A helical minibinder against a bacterial PadR family regulator

The starting design was a 77-residue minibinder that rested its third and fourth helices against a bacterial PadR family transcriptional regulator, with its first helix reaching a target loop. All structures and binding effects described here were computed, not measured.

Target sequence: MRADAVRGHLDGLLLAVLEPGPLHGYAIIAAVQRRSGGALELRTGTIYPALQRLERTGLLRSSWDTSAGERRRRSYELTDAGRRSLADERTSWQEFTRAIGSVLNPDAPASPGLAT

Starting binder: SPQERKKRILNSLARRLEEAVRNRDVKEAKRLIRQLSPFHPKNTIEELLAIADKFGKGEMSADSLIQILLDVIGAAM

On binder helix 3, Glu47 and Ile51 met the target's Arg43, Thr44 and Gly45. Helix 4 lay across target Tyr26 and Tyr48, with binder Asp71 paired to target Arg73 and binder Gln67 beside target Arg74. From helix 1, Asn11 and Ala14 touched target Arg71.

1. The first trial changed binder Glu47 to Leu and Asp71 to Gln. These acids had formed salt bridges with target Arg43 and Arg73, respectively, and hydrogen bonds to the target backbone. Predicted binding was reduced relative to the start, which remained the incumbent, or best design so far. The variant could not be placed reliably. Losing the charges probably hurt, but the two effects could not be separated.

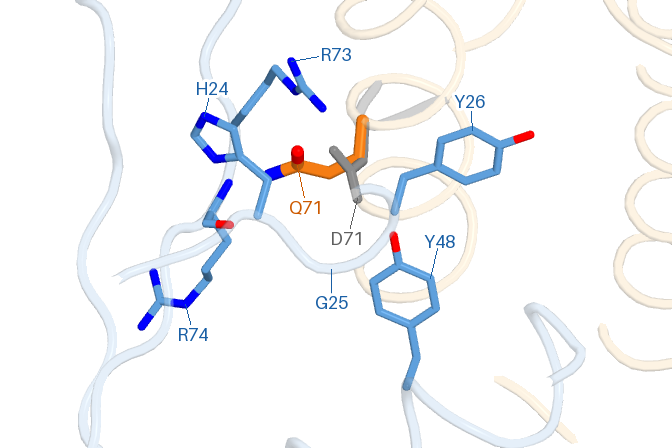
Asp71 to Gln, overlaid on the earlier pose near target Tyr26, Tyr48 and Arg73, with the old side chain gray, the new one orange and target residues blue. Each close-up shows one of several predicted models, with close polar atoms joined by dashes; only those that persist from model to model count as bonds in the text.

2. Binder Gln67, which lay against target Arg74 and hydrogen-bonded to target Tyr76, was changed to Glu. Computed binding went up, and this variant became the incumbent. Glu kept both contacts and also packed against the tyrosine. A negative charge plausibly suited the neighboring arginine, although no salt bridge appeared in this model.

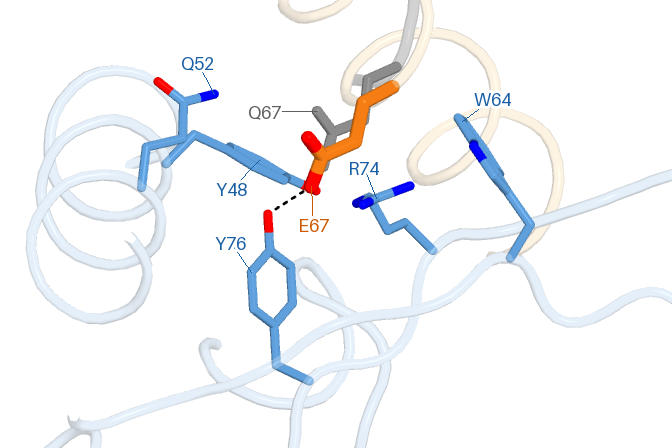
Gln67 to Glu, with target Trp64, Arg74 and Tyr76.

3. Binder Ile73, on helix 4, had no lasting contact with the target and was changed to Trp. The change was predicted to destabilize the complex and was dropped. Trp found no steady partner either. Elsewhere, binder Glu67 gained a salt bridge to target Arg74 and binder Met77 left target Arg71, shifts that did not clearly explain the result.

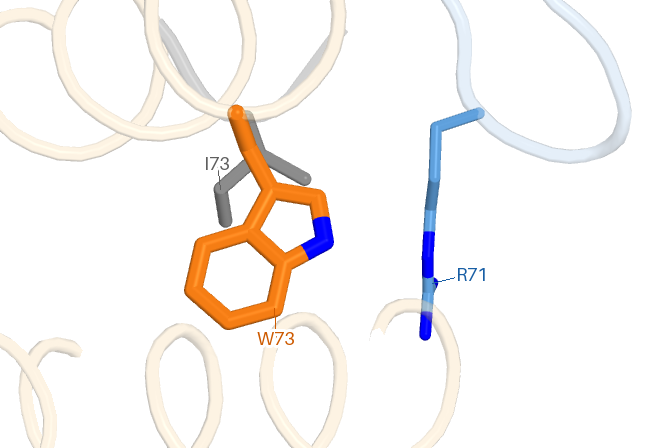
Ile73 to Trp, with target Arg71.

4. Binder Asp71 was changed to Phe. The Asp had hydrogen-bonded to the backbone of target Gly25 and Tyr26 and to target Tyr48, besides pairing with target Arg73. Computed binding went down sharply, so Asp stayed. No dependable pose emerged, presumably because a bulky nonpolar ring could not replace the carboxylate's polar bonds.

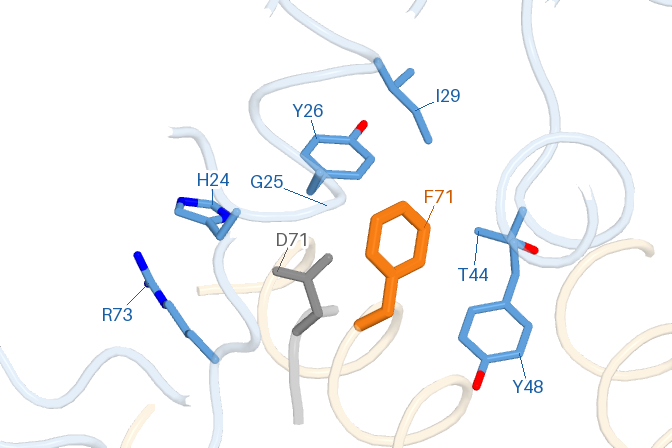
Asp71 to Phe, with target Gly25, Tyr26, Tyr48 and Arg73.

5. Changing binder Glu67 to Asp shortened the acid that touched target Arg74 and Tyr76. Predicted binding was essentially unchanged, and the incumbent kept Glu. Asp gave up the tyrosine but leaned on target Trp64 and formed a salt bridge with target Arg74, apparently an even trade.

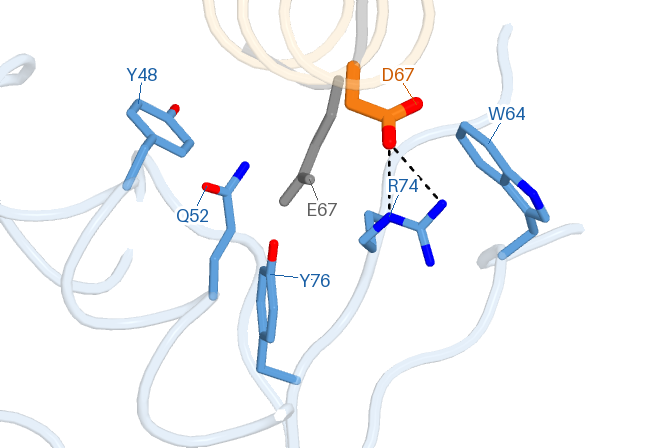
Glu67 to Asp, with target Trp64, Arg74 and Tyr76.

6. Binder Glu47, which paired with target Arg43 and hydrogen-bonded to target Thr44, was changed to Thr. By the model, this variant was much less likely to bind, and it was set aside. Its placement was uncertain. Thr, short and neutral, could not form the salt bridge and may have missed the hydrogen bonds too.

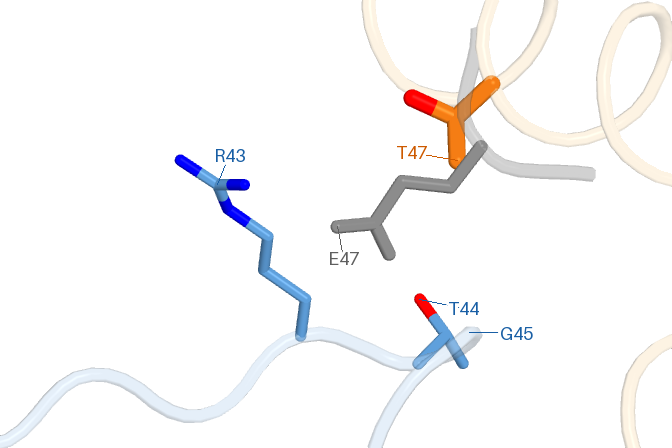
Glu47 to Thr, with target Arg43, Thr44 and Gly45.

7. Changing binder Asp71 to Glu added a methylene to the acid held among target Gly25, Tyr26, Tyr48 and Arg73. Predicted binding was greatly reduced, and the incumbent stood. The model settled on no trustworthy pose. Since the charge was preserved, the site seemed to demand the exact reach of Asp.

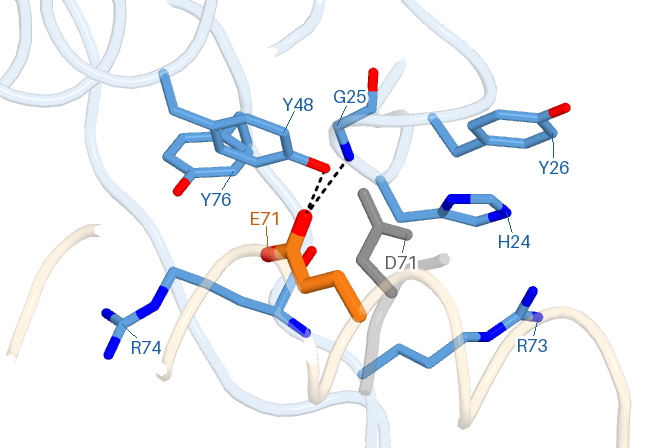
Asp71 to Glu, with target Gly25, Tyr26, Tyr48 and Arg73.

8. Binder Ile51, resting on target Thr44 and Gly45, was changed to Phe. This was predicted to stabilize the complex, and Phe51 joined Glu67 in the incumbent. The ring kept those contacts and extended to target Tyr48 and Pro49, so broader nonpolar packing was the likely benefit. Contacts shifted elsewhere too, with helix 1 engaging target Arg71 and binder Glu67 losing its hydrogen bond to target Tyr76.

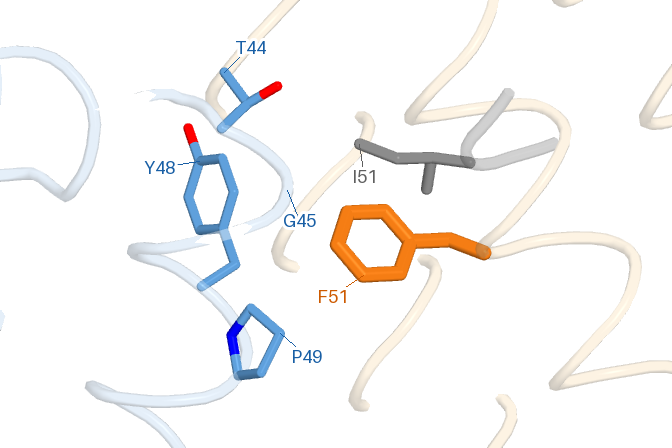
Ile51 to Phe, with target Thr44, Gly45, Tyr48 and Pro49.

9. Binder Phe51, covering target Thr44, Gly45, Tyr48 and Pro49, was next changed to Leu. Computed binding fell steeply, and Phe was retained. Leu touched only target Gly45. Hydrophobicity alone appeared insufficient here, as neither Leu nor Ile spanned the patch the way the flat ring did.

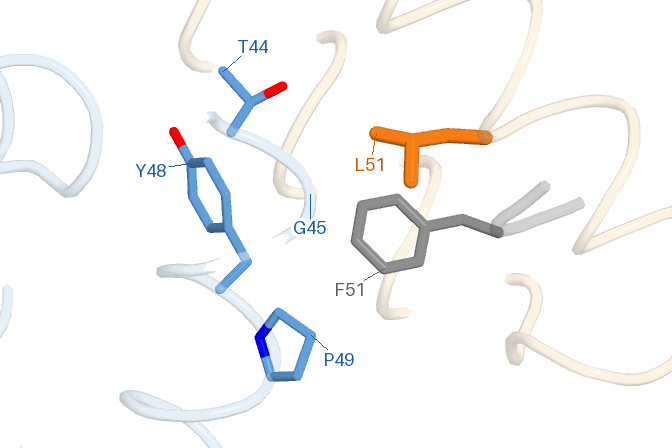
Phe51 to Leu, with target Thr44, Gly45, Tyr48 and Pro49.

10. Binder Leu70, on helix 4 against target Trp64, Arg71 and Arg72, was changed to Asp. Predicted binding was reduced, so Leu remained. Asp formed a salt bridge with target Arg71 but lost the other two partners. The ion pair probably did not repay the lost packing.

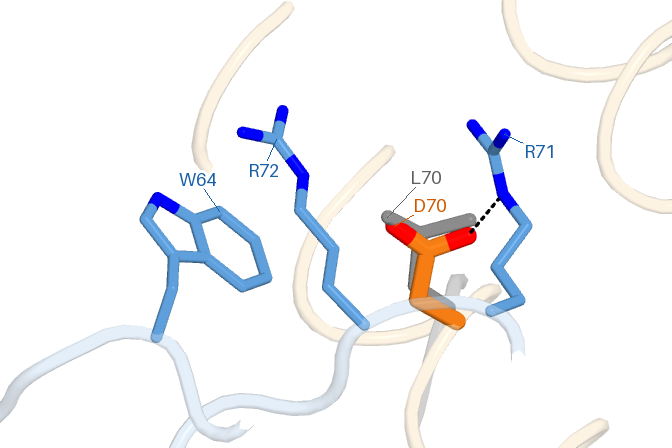
Leu70 to Asp, with target Trp64, Arg71 and Arg72.

11. Changing binder Glu67 to Lys reversed the charge of a residue that by now touched target Trp64 and paired with target Arg74. The change was predicted to destabilize the complex severely and was not kept. Lys preserved the packing and reached target Glu55 for a salt bridge, but repulsion from target Arg74 likely outweighed that gain.

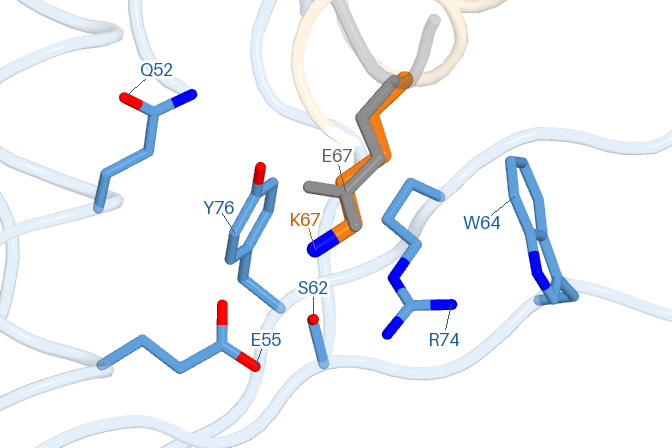
Glu67 to Lys, with target Glu55, Trp64 and Arg74.

12. Binder Asn11, linked to target Arg71 by a backbone hydrogen bond, was changed to Arg. Computed binding stayed about level, leaving the incumbent in place. The new side chain packed against that arginine instead, while binder Glu67 traded target Trp64 and its salt bridge for a hydrogen bond to target Tyr76. These exchanges may have canceled out.

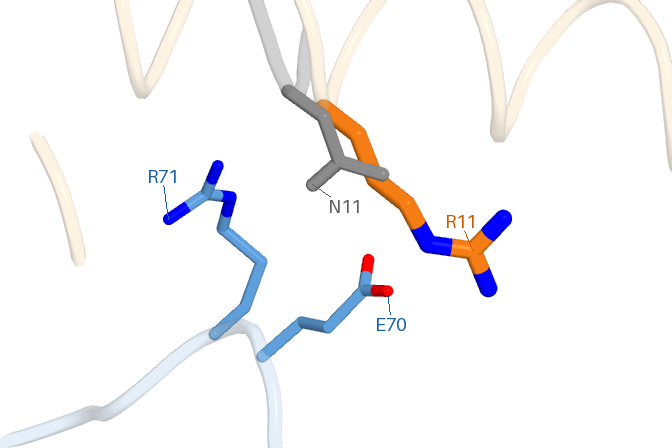
Asn11 to Arg, with target Glu70 and Arg71.

13. Binder Asp71, still bonded to target Gly25, Tyr26, Tyr48 and Arg73, was changed to Trp. The model judged binding far less likely, and Asp was kept. No reliable arrangement was found. The large indole was probably a poor match for a site fitted to a small acid.

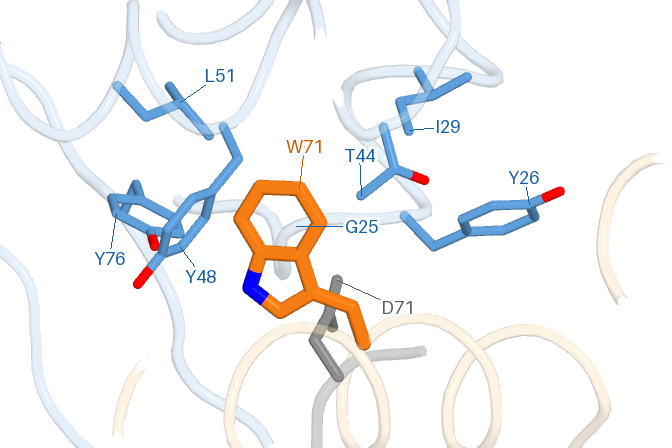
Asp71 to Trp, with target Gly25, Tyr26 and Tyr48.

14. This trial changed binder Asn43 to Asp and Asp71 to Phe. The Asn, on helix 3, had touched target Arg43, while binder Asp71 held its polar network around target Tyr48 and Arg73. Predicted binding was greatly reduced, and neither change was kept. The pose was unresolved. Phe at 71 had been very costly alone in trial 4, so the result said little about Asp at 43.

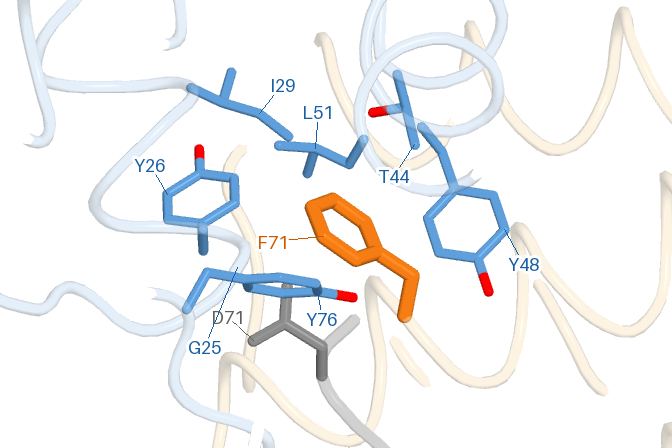
Asp71 to Phe, with target Gly25, Tyr26 and Tyr48.

15. Binder Ala14, in contact with target Arg71, was changed to Ile. Computed binding went down, and Ala stayed. Ile still touched the arginine, but binder Asn11 lost its backbone hydrogen bond to it. The branched side chain may have nudged helix 1 away from the target loop.

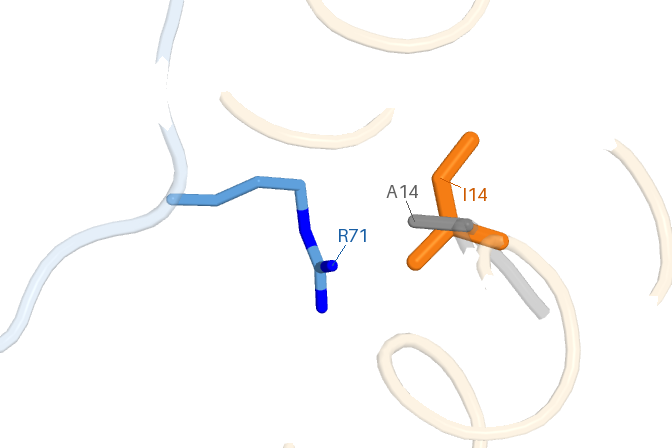
Ala14 to Ile, with target Arg71.

16. Binder Arg15, whose positive charge on helix 1 sat close to target Arg71, was changed to Asp. Predicted binding was improved, and Asp15 entered the incumbent. It formed a salt bridge with that arginine, to which binder Asn11 also gained a hydrogen bond. Turning repulsion into attraction was the likely reason.

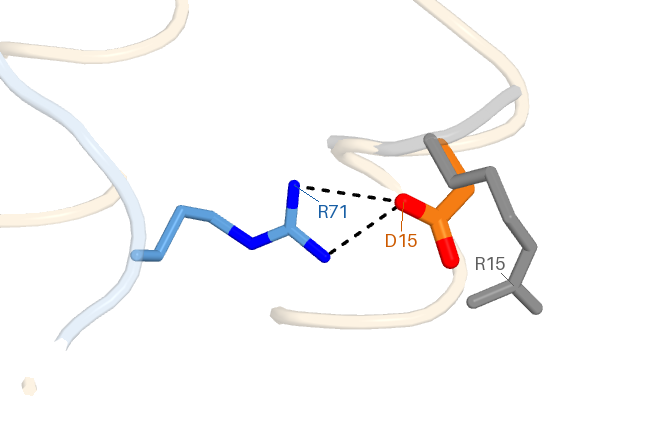
Arg15 to Asp, with target Arg71.

17. Binder Asp71 was changed to Tyr, together with Gly74 to Lys. The Asp had bonded to target Gly25, Tyr26, Tyr48 and Arg73, whereas the Gly only grazed that arginine. The pair was predicted to destabilize the complex strongly and was discarded. No credible pose was obtained. Losing Asp71 could have sufficed, and the Lys was not tested alone.

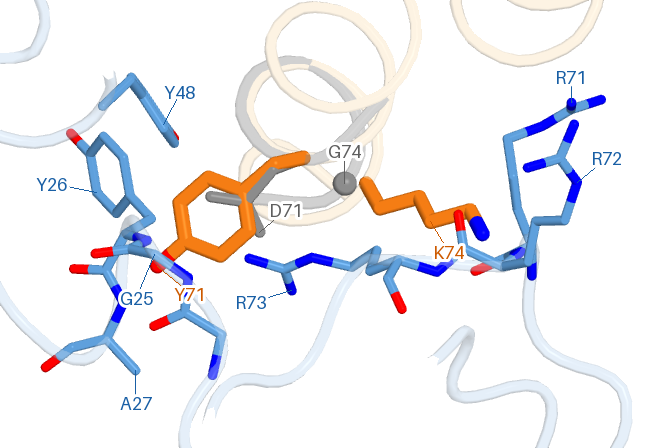
Asp71 to Tyr and Gly74 to Lys, overlaid on the earlier pose near target Tyr26, Tyr48 and Arg73.

18. Binder Glu47 was changed to Asp and Glu67 to Ile. The former had engaged target Arg43, Thr44 and Gly45, and the latter target Trp64 and Arg74. Computed binding went up, and both changes were carried forward. Binder Asp47 kept the salt bridge to target Arg43 and hydrogen bonds to target Thr44 and the Gly45 backbone, while binder Asn43 gained contact with the same arginine. Ile67 kept its predecessor's packing without the salt bridge, suggesting that charge was dispensable there. Neither change could be credited separately.

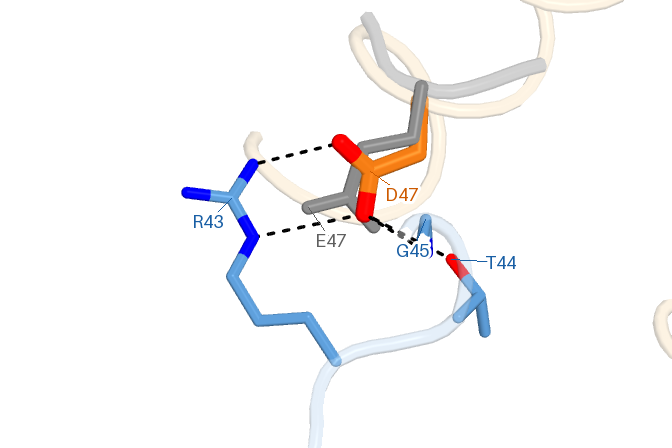
Glu47 to Asp, with target Arg43, Thr44 and Gly45.

The best design overall came from trial 18. Relative to the start it carried Arg15 to Asp, Glu47 to Asp, Ile51 to Phe and Gln67 to Ile. Its predicted binding was greatly improved, and its interface was modelled with confidence.

Final binder: SPQERKKRILNSLADRLEEAVRNRDVKEAKRLIRQLSPFHPKNTIEDLLAFADKFGKGEMSADSLIIILLDVIGAAM

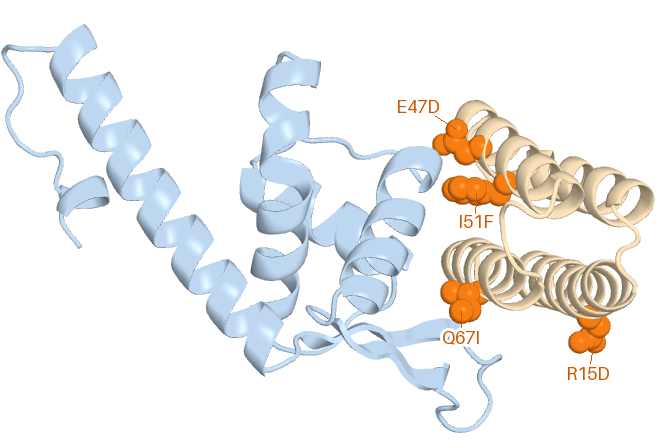
The whole final complex, with the target pale blue, the binder pale orange and side chains that differ from the start as orange spheres.

Against this arginine-rich surface, the predictions favored precisely placed acids beside nonpolar packing. Binder position 71 needed Asp to join the backbone of target Gly25 and Tyr26 with target Tyr48 and Arg73, and even Glu was no substitute. Binder position 47 called for an acid, Asp or Glu, facing target Arg43, and position 15 favored Asp facing target Arg71.

For packing, the predictions favored Phe at binder position 51 over target Tyr48 and Pro49, Leu at 70 against target Trp64, and a small Ala at 14. Binder position 67 accepted either acid, or Ile when accompanied by Asp47. They argued against positive charge at binder positions 15 and 67, extra bulk at 14 and 73, Leu at 51, and giving up the packing at 70 for a salt bridge.